The starting design is an 88-residue minibinder against phosphoribosylglycinamide formyltransferase from candidate-phyla bacteria. Its second and third helices rest on a short helix and neighbouring loops of the target.

Target: MNFIVLSSSRGTTFQAVIDAMKKGELKAKCLGLISDRTDRGCVEKAKIAKIPVRIVEKNSGEDREDYDKRLHTAALELGAVPPITNHESRITTYIACIGWMFLLSPWFVRTWKRRMINVHPSLLPKYPGAHAIDDALAAGERETGMTIHYIDEGLDSGEIIVQKNCSIEKDDTLDSLKERLQALEKEWYPKVLQQLENNR

Starting design: NFNLPIDTSSLDDKTLKDLEKAYKKFDKLYNLGKYSDEDFYQLKKAYFDFREVLYYYRKKGKVSPNLARQFYKAVGKMYMDAYKKKKQ

This is the structural model for those sequences.
Amino acid sequence: MNFIVLSSSRGTTFQAVIDAMKKGELKAKCLGLISDRTDRGCVEKAKIAKIPVRIVEKNSGEDREDYDKRLHTAALELGAVPPITNHESRITTYIACIGWMFLLSPWFVRTWKRRMINVHPSLLPKYPGAHAIDDALAAGERETGMTIHYIDEGLDSGEIIVQKNCSIEKDDTLDSLKERLQALEKEWYPKVLQQLENNR
Amino acid sequence: NFNLPIDTSSLDDKTLKDLEKAYKKFDKLYNLGKYSDEDFYQLKKAYFDFREVLYYYRKKGKVSPNLARQFYKAVGKMYMDAYKKKKQ
Repeated sequence: MNFIVLSSSRGTTFQAVIDAMKKGELKAKCLGLISDRTDRGCVEKAKIAKIPVRIVEKNSGEDREDYDKRLHTAALELGAVPPITNHESRITTYIACIGWMFLLSPWFVRTWKRRMINVHPSLLPKYPGAHAIDDALAAGERETGMTIHYIDEGLDSGEIIVQKNCSIEKDDTLDSLKERLQALEKEWYPKVLQQLENNR
Repeated sequence: NFNLPIDTSSLDDKTLKDLEKAYKKFDKLYNLGKYSDEDFYQLKKAYFDFREVLYYYRKKGKVSPNLARQFYKAVGKMYMDAYKKKKQ
């Protein structure tokens, strides 16, 4: 199977995916990275790894669906094959969201139905949205985790592929909890992609 | 008002007003009781919007840690109940 990474982040978990491919632990093909800005850490990581990059900056006042159609075009330019043509093709392409900070339009989600994977730093369905780590810490939770799931038309709500918990310690800061969750994401995101490759 | 067992007397008027406005949007959608795909999408957005307002004022020191915890627990429980109903 092939995959495109969609990221607007520093790319720490994306680097773990790169490392797994270099070690031969992940045998799926990364077609490229799509990001929203040239100054994202994930873009630098892709360039160092010689992974193709497409930058799709949001225009001022651009409708979300129109922006997502440009994301779709960038994916096609990288060689991605959407599911509508997939029943006539043996190629399966996944959109691997790793730190994508924007709500995806219903059009984009339907276009890539059952081919979109996300990692989220909470025990979904708890704490959807952009501040999940901070909110869990502020809520006084004693436990949190990360969820790798399919994206459906809801916010952070789709079929769960894997969910792994971790403790929240009394003296945790936002940064120490982020690091603990990133370690889980770095371990499990490449494993999930390899699992999808095995099931092709 | 929130219709929640939460004492909001420590909140200033601006903080209270903004949280109430965001909560009322969420509460209205929650009370539909049955959710089409579109209804649940809007409920989830309203839940997210409430949490953004709570986050904003919490980071400005306008909501105490204990009060924030109460909001997370109460409103989070409502969201989880709606999620379970949607999945049935």

The binder's Arg51, Arg58 and Lys59 face the target's acidic Asp134 and Asp135, while its Tyr47, Phe48, Met80 and Tyr83 cover the target loop from Pro125 to Gly129. Every structure and binding effect described here is computed, not measured. Each trial alters the template, meaning the best design so far.

## Trial 1

Problem: The binder's Arg51 touches target Tyr127, hydrogen-bonds to the Pro128 backbone and forms a salt bridge with Asp135. Would one anticipate the R51K variant to bind less well than the template?

Solution: No, comparable binding is predicted, and the template stays. Lysine loses the Tyr127 contact but keeps both polar interactions, which probably matter more.

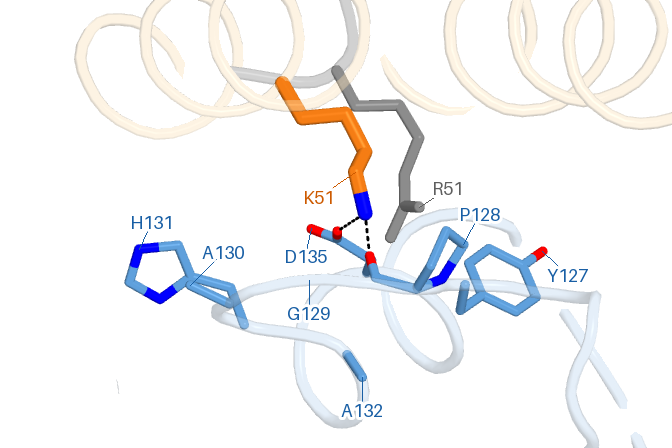
R51K, with the old side chain gray, the new one orange and target residues, including Tyr127, Pro128 and Asp135, blue. Only one of the repeated predictions is pictured each time, with dashes for its possible hydrogen bonds; only those that persist from model to model count as bonds in the text.

## Trial 2

Problem: R51V puts valine at that same position, while P65A replaces a helix 3 proline that grazes target Ala138. What is the net effect on binding?

Solution: A predicted net loss, with no reliable placement on the target. Unlike lysine, valine cannot pair with Asp135, a plausible cause, though P65A may contribute.

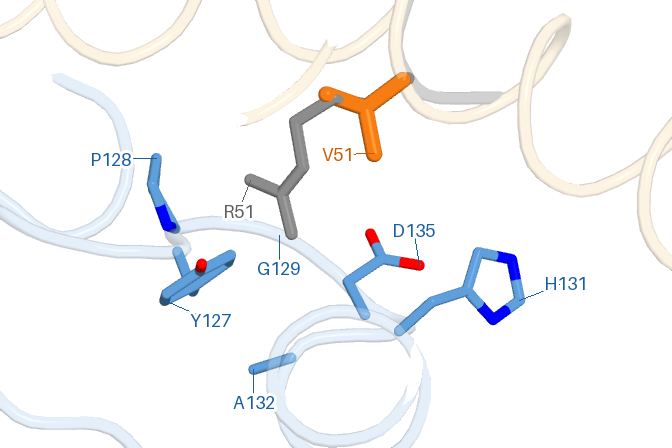
R51V overlaid on the template's pose, near target Tyr127, Pro128 and Asp135.

## Trial 3

Problem: On binder helix 2, Tyr55 lies against target His131 and Asp134, and Arg58 pairs with target Asp134 and Asp135 while touching Ala138. Y55L with R58M would impair recognition. True?

Solution: True, predicted recognition is greatly impaired, and no dependable pose emerges. Two hydrophobic side chains probably suit this acidic patch poorly.

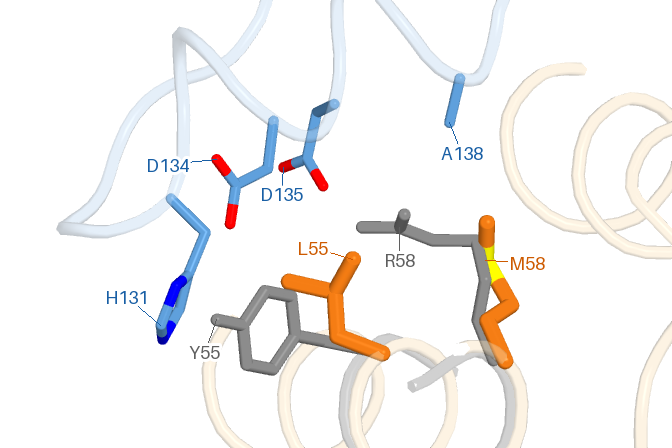
Y55L and R58M beside target His131, Asp134, Asp135 and Ala138.

## Trial 4

Problem: Y55A removes the same tyrosine ring, and K59V replaces a lysine salt-bridged to target Asp134. Does the pair favour binding or disfavour it?

Solution: It strongly disfavours predicted binding, leaving the binder's position uncertain. Lost packing and lost charge could each be responsible.

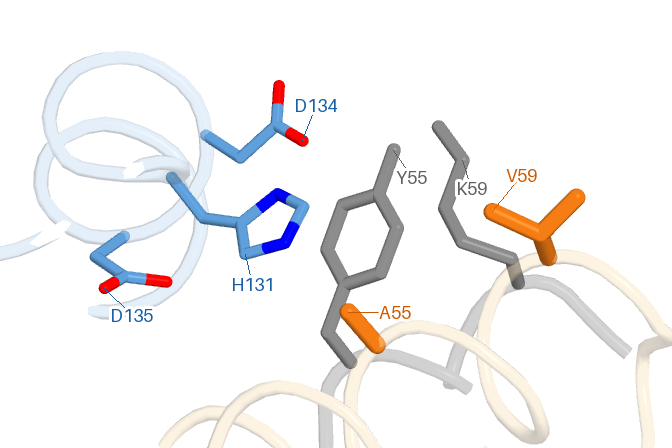
Y55A and K59V beside target His131, Asp134 and Asp135.

## Trial 5

Problem: Binder Asp37, on helix 2, sits near the like-charged target Glu153. Binder Arg69, on helix 3, rests on target Ala139 and Gly140. What are D37H and R69T together likely to do to binding?

Solution: They are predicted to enhance it, and both enter the template. The pose shifts: His37 touches target Arg110 and hydrogen-bonds to Glu153, while Thr69 only brushes target Ala139. Relief of charge repulsion is a reasonable explanation, but neither substitution is tested alone.

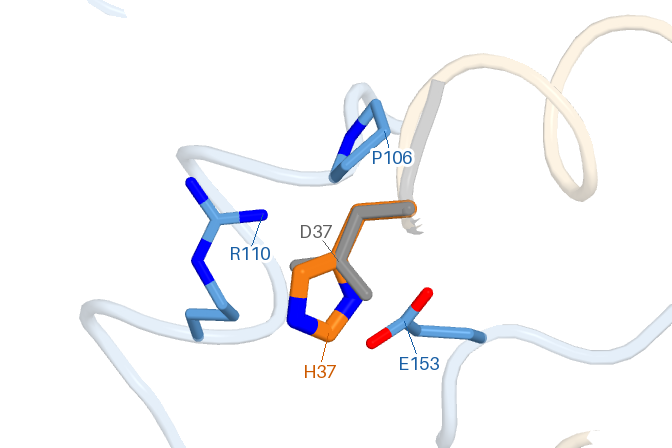
D37H near target Arg110 and Glu153, with the previous binder overlaid on the new pose.

## Trial 6

Problem: Tyr83, on binder helix 3, now lies against target Asp152, Gly154 and Ser157, hydrogen-bonding to Asp152 and the Ser157 backbone. Would one anticipate weaker binding from Y83L?

Solution: Yes, far weaker binding is predicted, without a trustworthy pose. Leucine has neither the ring nor the hydroxyl that appear to secure this edge.

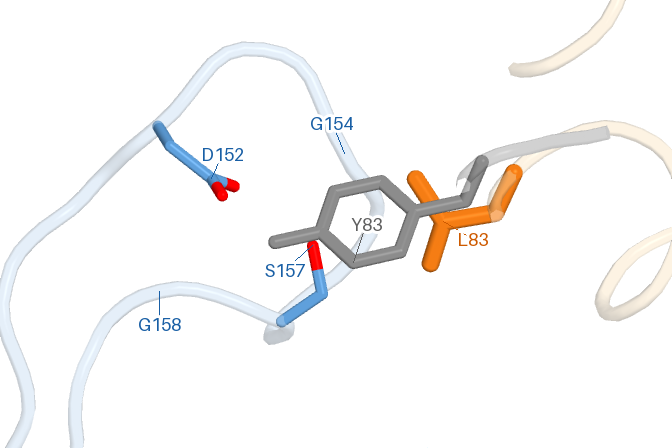
Y83L beside target Asp152, Gly154 and Ser157.

## Trial 7

Problem: Glu52, on binder helix 2, touches and hydrogen-bonds to target His131. What is the net effect of E52Y?

Solution: A large loss in computed binding. The variant cannot be placed reliably, perhaps because a bulky ring fits poorly where the carboxylate meets the histidine.

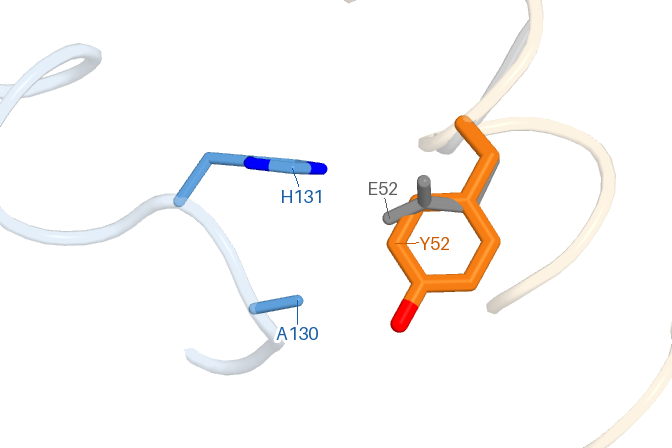
E52Y overlaid on the template's pose, near target Ala130 and His131.

## Trial 8

Problem: Binder Tyr55 now also hydrogen-bonds to target Asp134, and binder Arg58 still bridges both aspartates. Y55T with R58M would impair recognition. True?

Solution: True, modelled recognition suffers severely, with no clear pose. Methionine at 58 fares badly alongside either leucine or threonine, which suggests that the salt bridges matter, although both variants also lose the tyrosine.

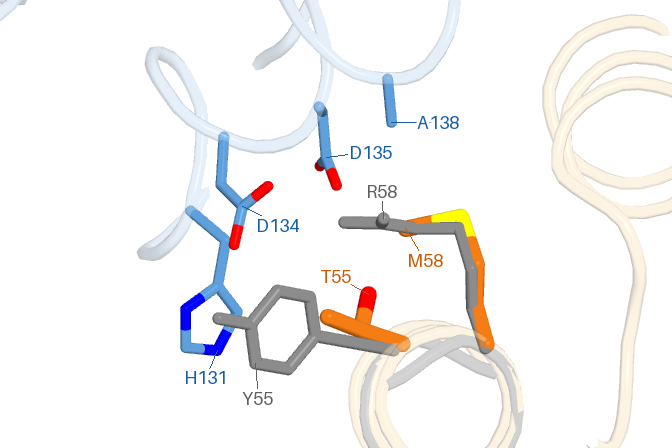
Y55T and R58M overlaid on the template's pose, near target His131, Asp134 and Asp135.

## Trial 9

Problem: Binder Phe40, on helix 2, covers target Glu153 and Gly154. Binder Lys87, on helix 3, pairs with target Asp152. Do F40N and K87E together favour binding or disfavour it?

Solution: They heavily disfavour it in the prediction. Asn40 makes no lasting contact, Glu87 puts negative charge beside target Asp152, and binder Tyr83 loses some contacts. Repulsion and lost packing probably combine.

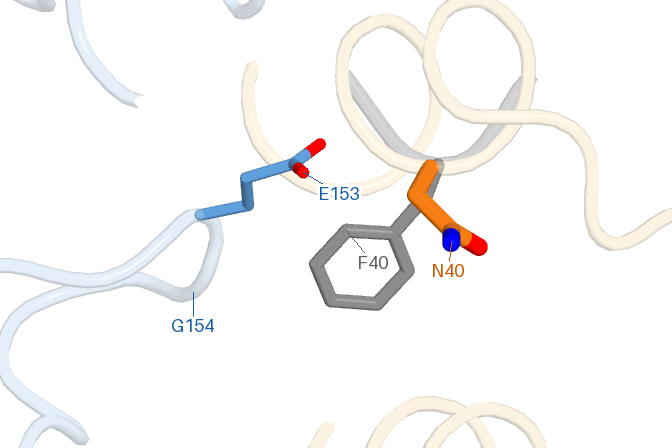
F40N beside target Glu153 and Gly154.

## Trial 10

Problem: Tyr79, on binder helix 3, leans on target Leu155 and hydrogen-bonds to its backbone. What's Y79Q likely to do to binding?

Solution: It is expected to diminish it. Gln79 scarcely reaches the leucine, so a flexible amide seems a poor replacement for the aromatic ring.

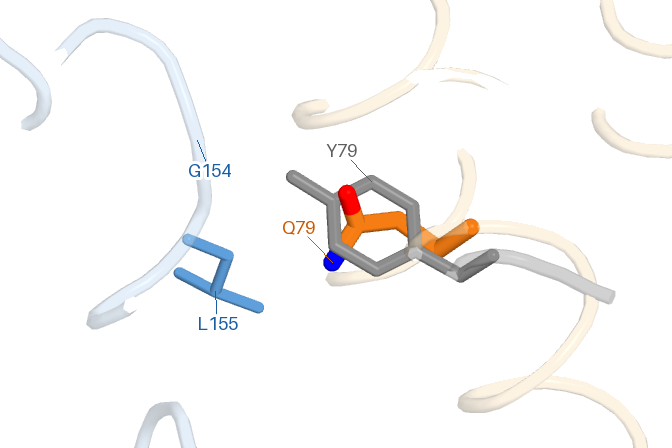
Y79Q beside target Gly154 and Leu155.

## Trial 11

Problem: Binder Tyr55 touches target His131 and Asp134, hydrogen-bonding to the latter. Would one anticipate the Y55R variant to bind less well?

Solution: No, better binding is predicted, and this becomes the template. Arg55 stays against target His131 and forms a salt bridge with Asp134. The pose shifts, gaining packing on target Pro128 and Gly129 while binder His37 loses its contacts. Arginine likely offers reach and charge that leucine, alanine and threonine lack.

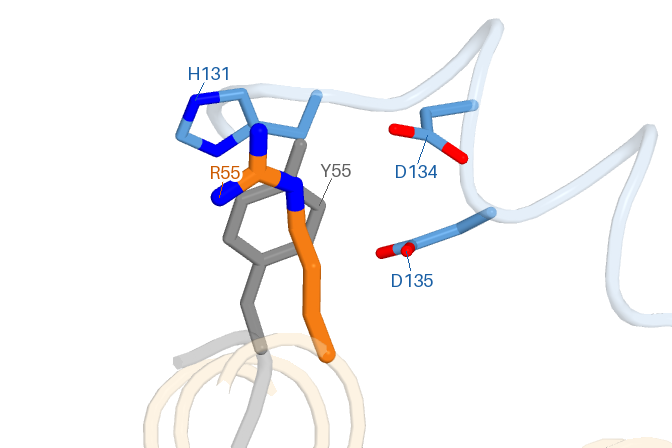
Y55R beside target His131, Asp134 and Asp135.

## Trial 12

Problem: Binder Tyr41, on helix 2, grazes target Leu155, and binder Lys73, on helix 3, grazes target Ala139. What is the net effect of Y41H with K73E?

Solution: A large predicted loss, with no settled pose. Such light contacts do not explain it, though added negative charge may be unwelcome near an acidic surface.

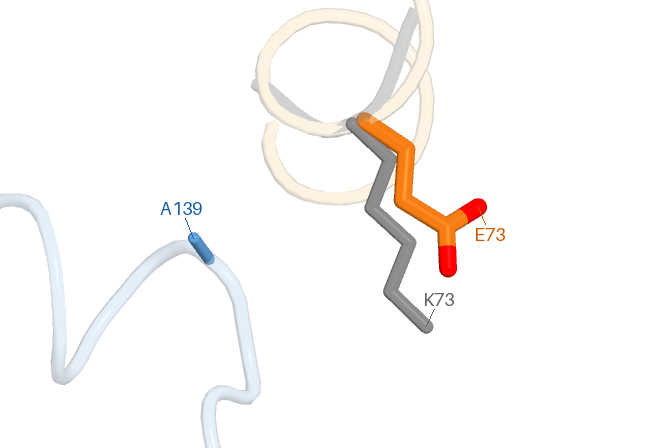
K73E overlaid on the template's pose, near target Ala139.

## Trial 13

Problem: Binder Arg51 still engages target Tyr127, Pro128 and Asp135, while Met80, on binder helix 3, rests on target Pro125 and Lys126. R51A with M80Y would impair recognition. True?

Solution: True, computed recognition drops sharply, and the placement is unreliable. Alanine, like valine, gives up the polar interactions that lysine preserves, and the tyrosine may also crowd the loop.

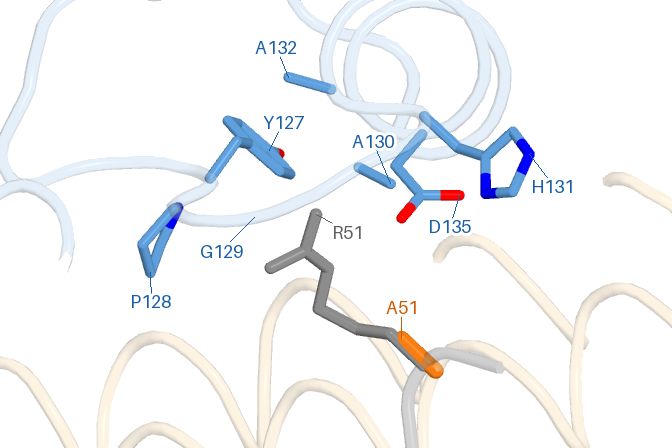
R51A overlaid on the template's pose, near target Tyr127, Pro128 and Asp135.

## Trial 14

Problem: Phe48, on binder helix 2, covers target Gly129 and Ala130. Binder Thr69 now touches target Ala139 and hydrogen-bonds to the Ala138 backbone. Do F48V and T69R together favour binding or disfavour it?

Solution: They favour predicted binding, and both join the template. Val48 fits against target Pro128 and Gly129, and the restored Arg69 spans target Ala139 and Gly140. Binder Arg55 moves its salt bridge to target Asp135, and binder Glu52 loses its hydrogen bond. Better packing at either substituted position could account for the gain.

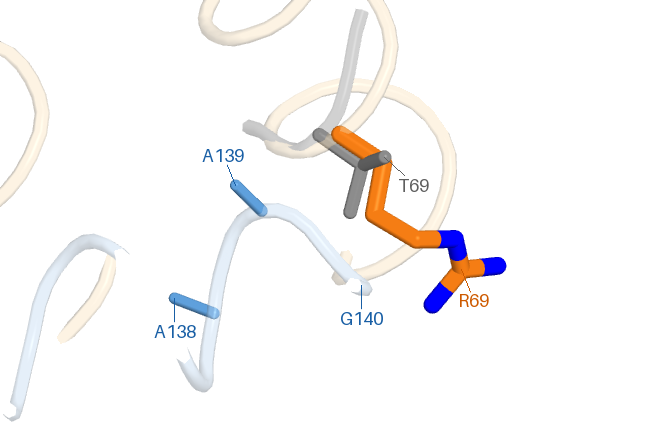
T69R beside target Ala138, Ala139 and Gly140.

## Trial 15

Problem: Lys44, on binder helix 2, touches target Pro128 and Leu155 and hydrogen-bonds to the Leu155 backbone. Binder Arg69 lies along target Ala139 and Gly140. What are K44F and R69T likely to do to binding?

Solution: They are predicted to diminish it. Phe44 keeps the packing but loses the hydrogen bond, while Thr69 trades target Gly140 for a bond to the Ala138 backbone. Since R69T accompanies a gain in trial 5, K44F is the likelier cause, but the pose differs and neither is isolated.

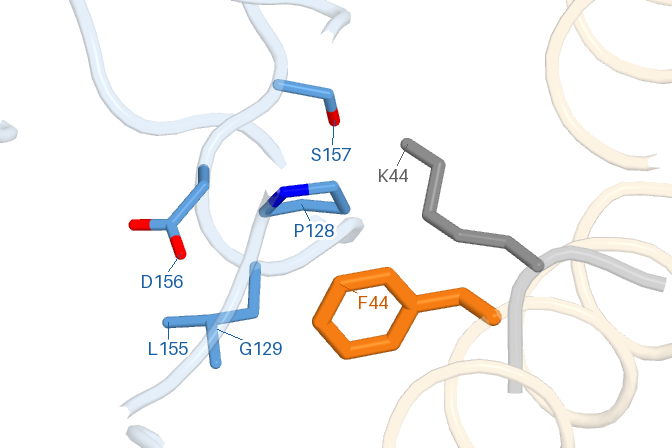
K44F beside target Pro128 and Leu155.

## What the target asks of a binder

The best design comes from trial 14. It differs from the start by D37H, F48V and Y55R, and is predicted to bind far better.

Final design: NFNLPIDTSSLDDKTLKDLEKAYKKFDKLYNLGKYSHEDFYQLKKAYVDFREVLRYYRKKGKVSPNLARQFYKAVGKMYMDAYKKKKQ

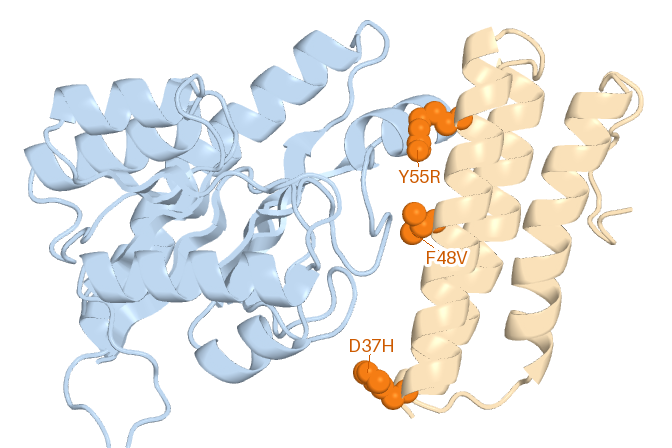
The final complex, with the target pale blue, the binder pale orange and side chains that differ from the start as orange spheres.

The predictions favour long, positive side chains facing target Asp134 and Asp135: arginine or lysine at binder position 51, arginine at 55 and, on evidence from paired substitutions, Arg58 and Lys59. Binder Tyr72, never varied, also hydrogen-bonds to target Asp135.

Along the target's loops, they favour tyrosines at binder positions 79 and 83, and glutamate over tyrosine at 52, all tested in an earlier pose. The binder's Lys44, Val48, Arg69 and Met80 supply further packing, though their separate contributions are unresolved. The changes to avoid appear to be placing acidic residues near target Asp152 and Glu153, putting hydrophobic residues in place of the salt bridges, and removing the tyrosine rings that cover the loops.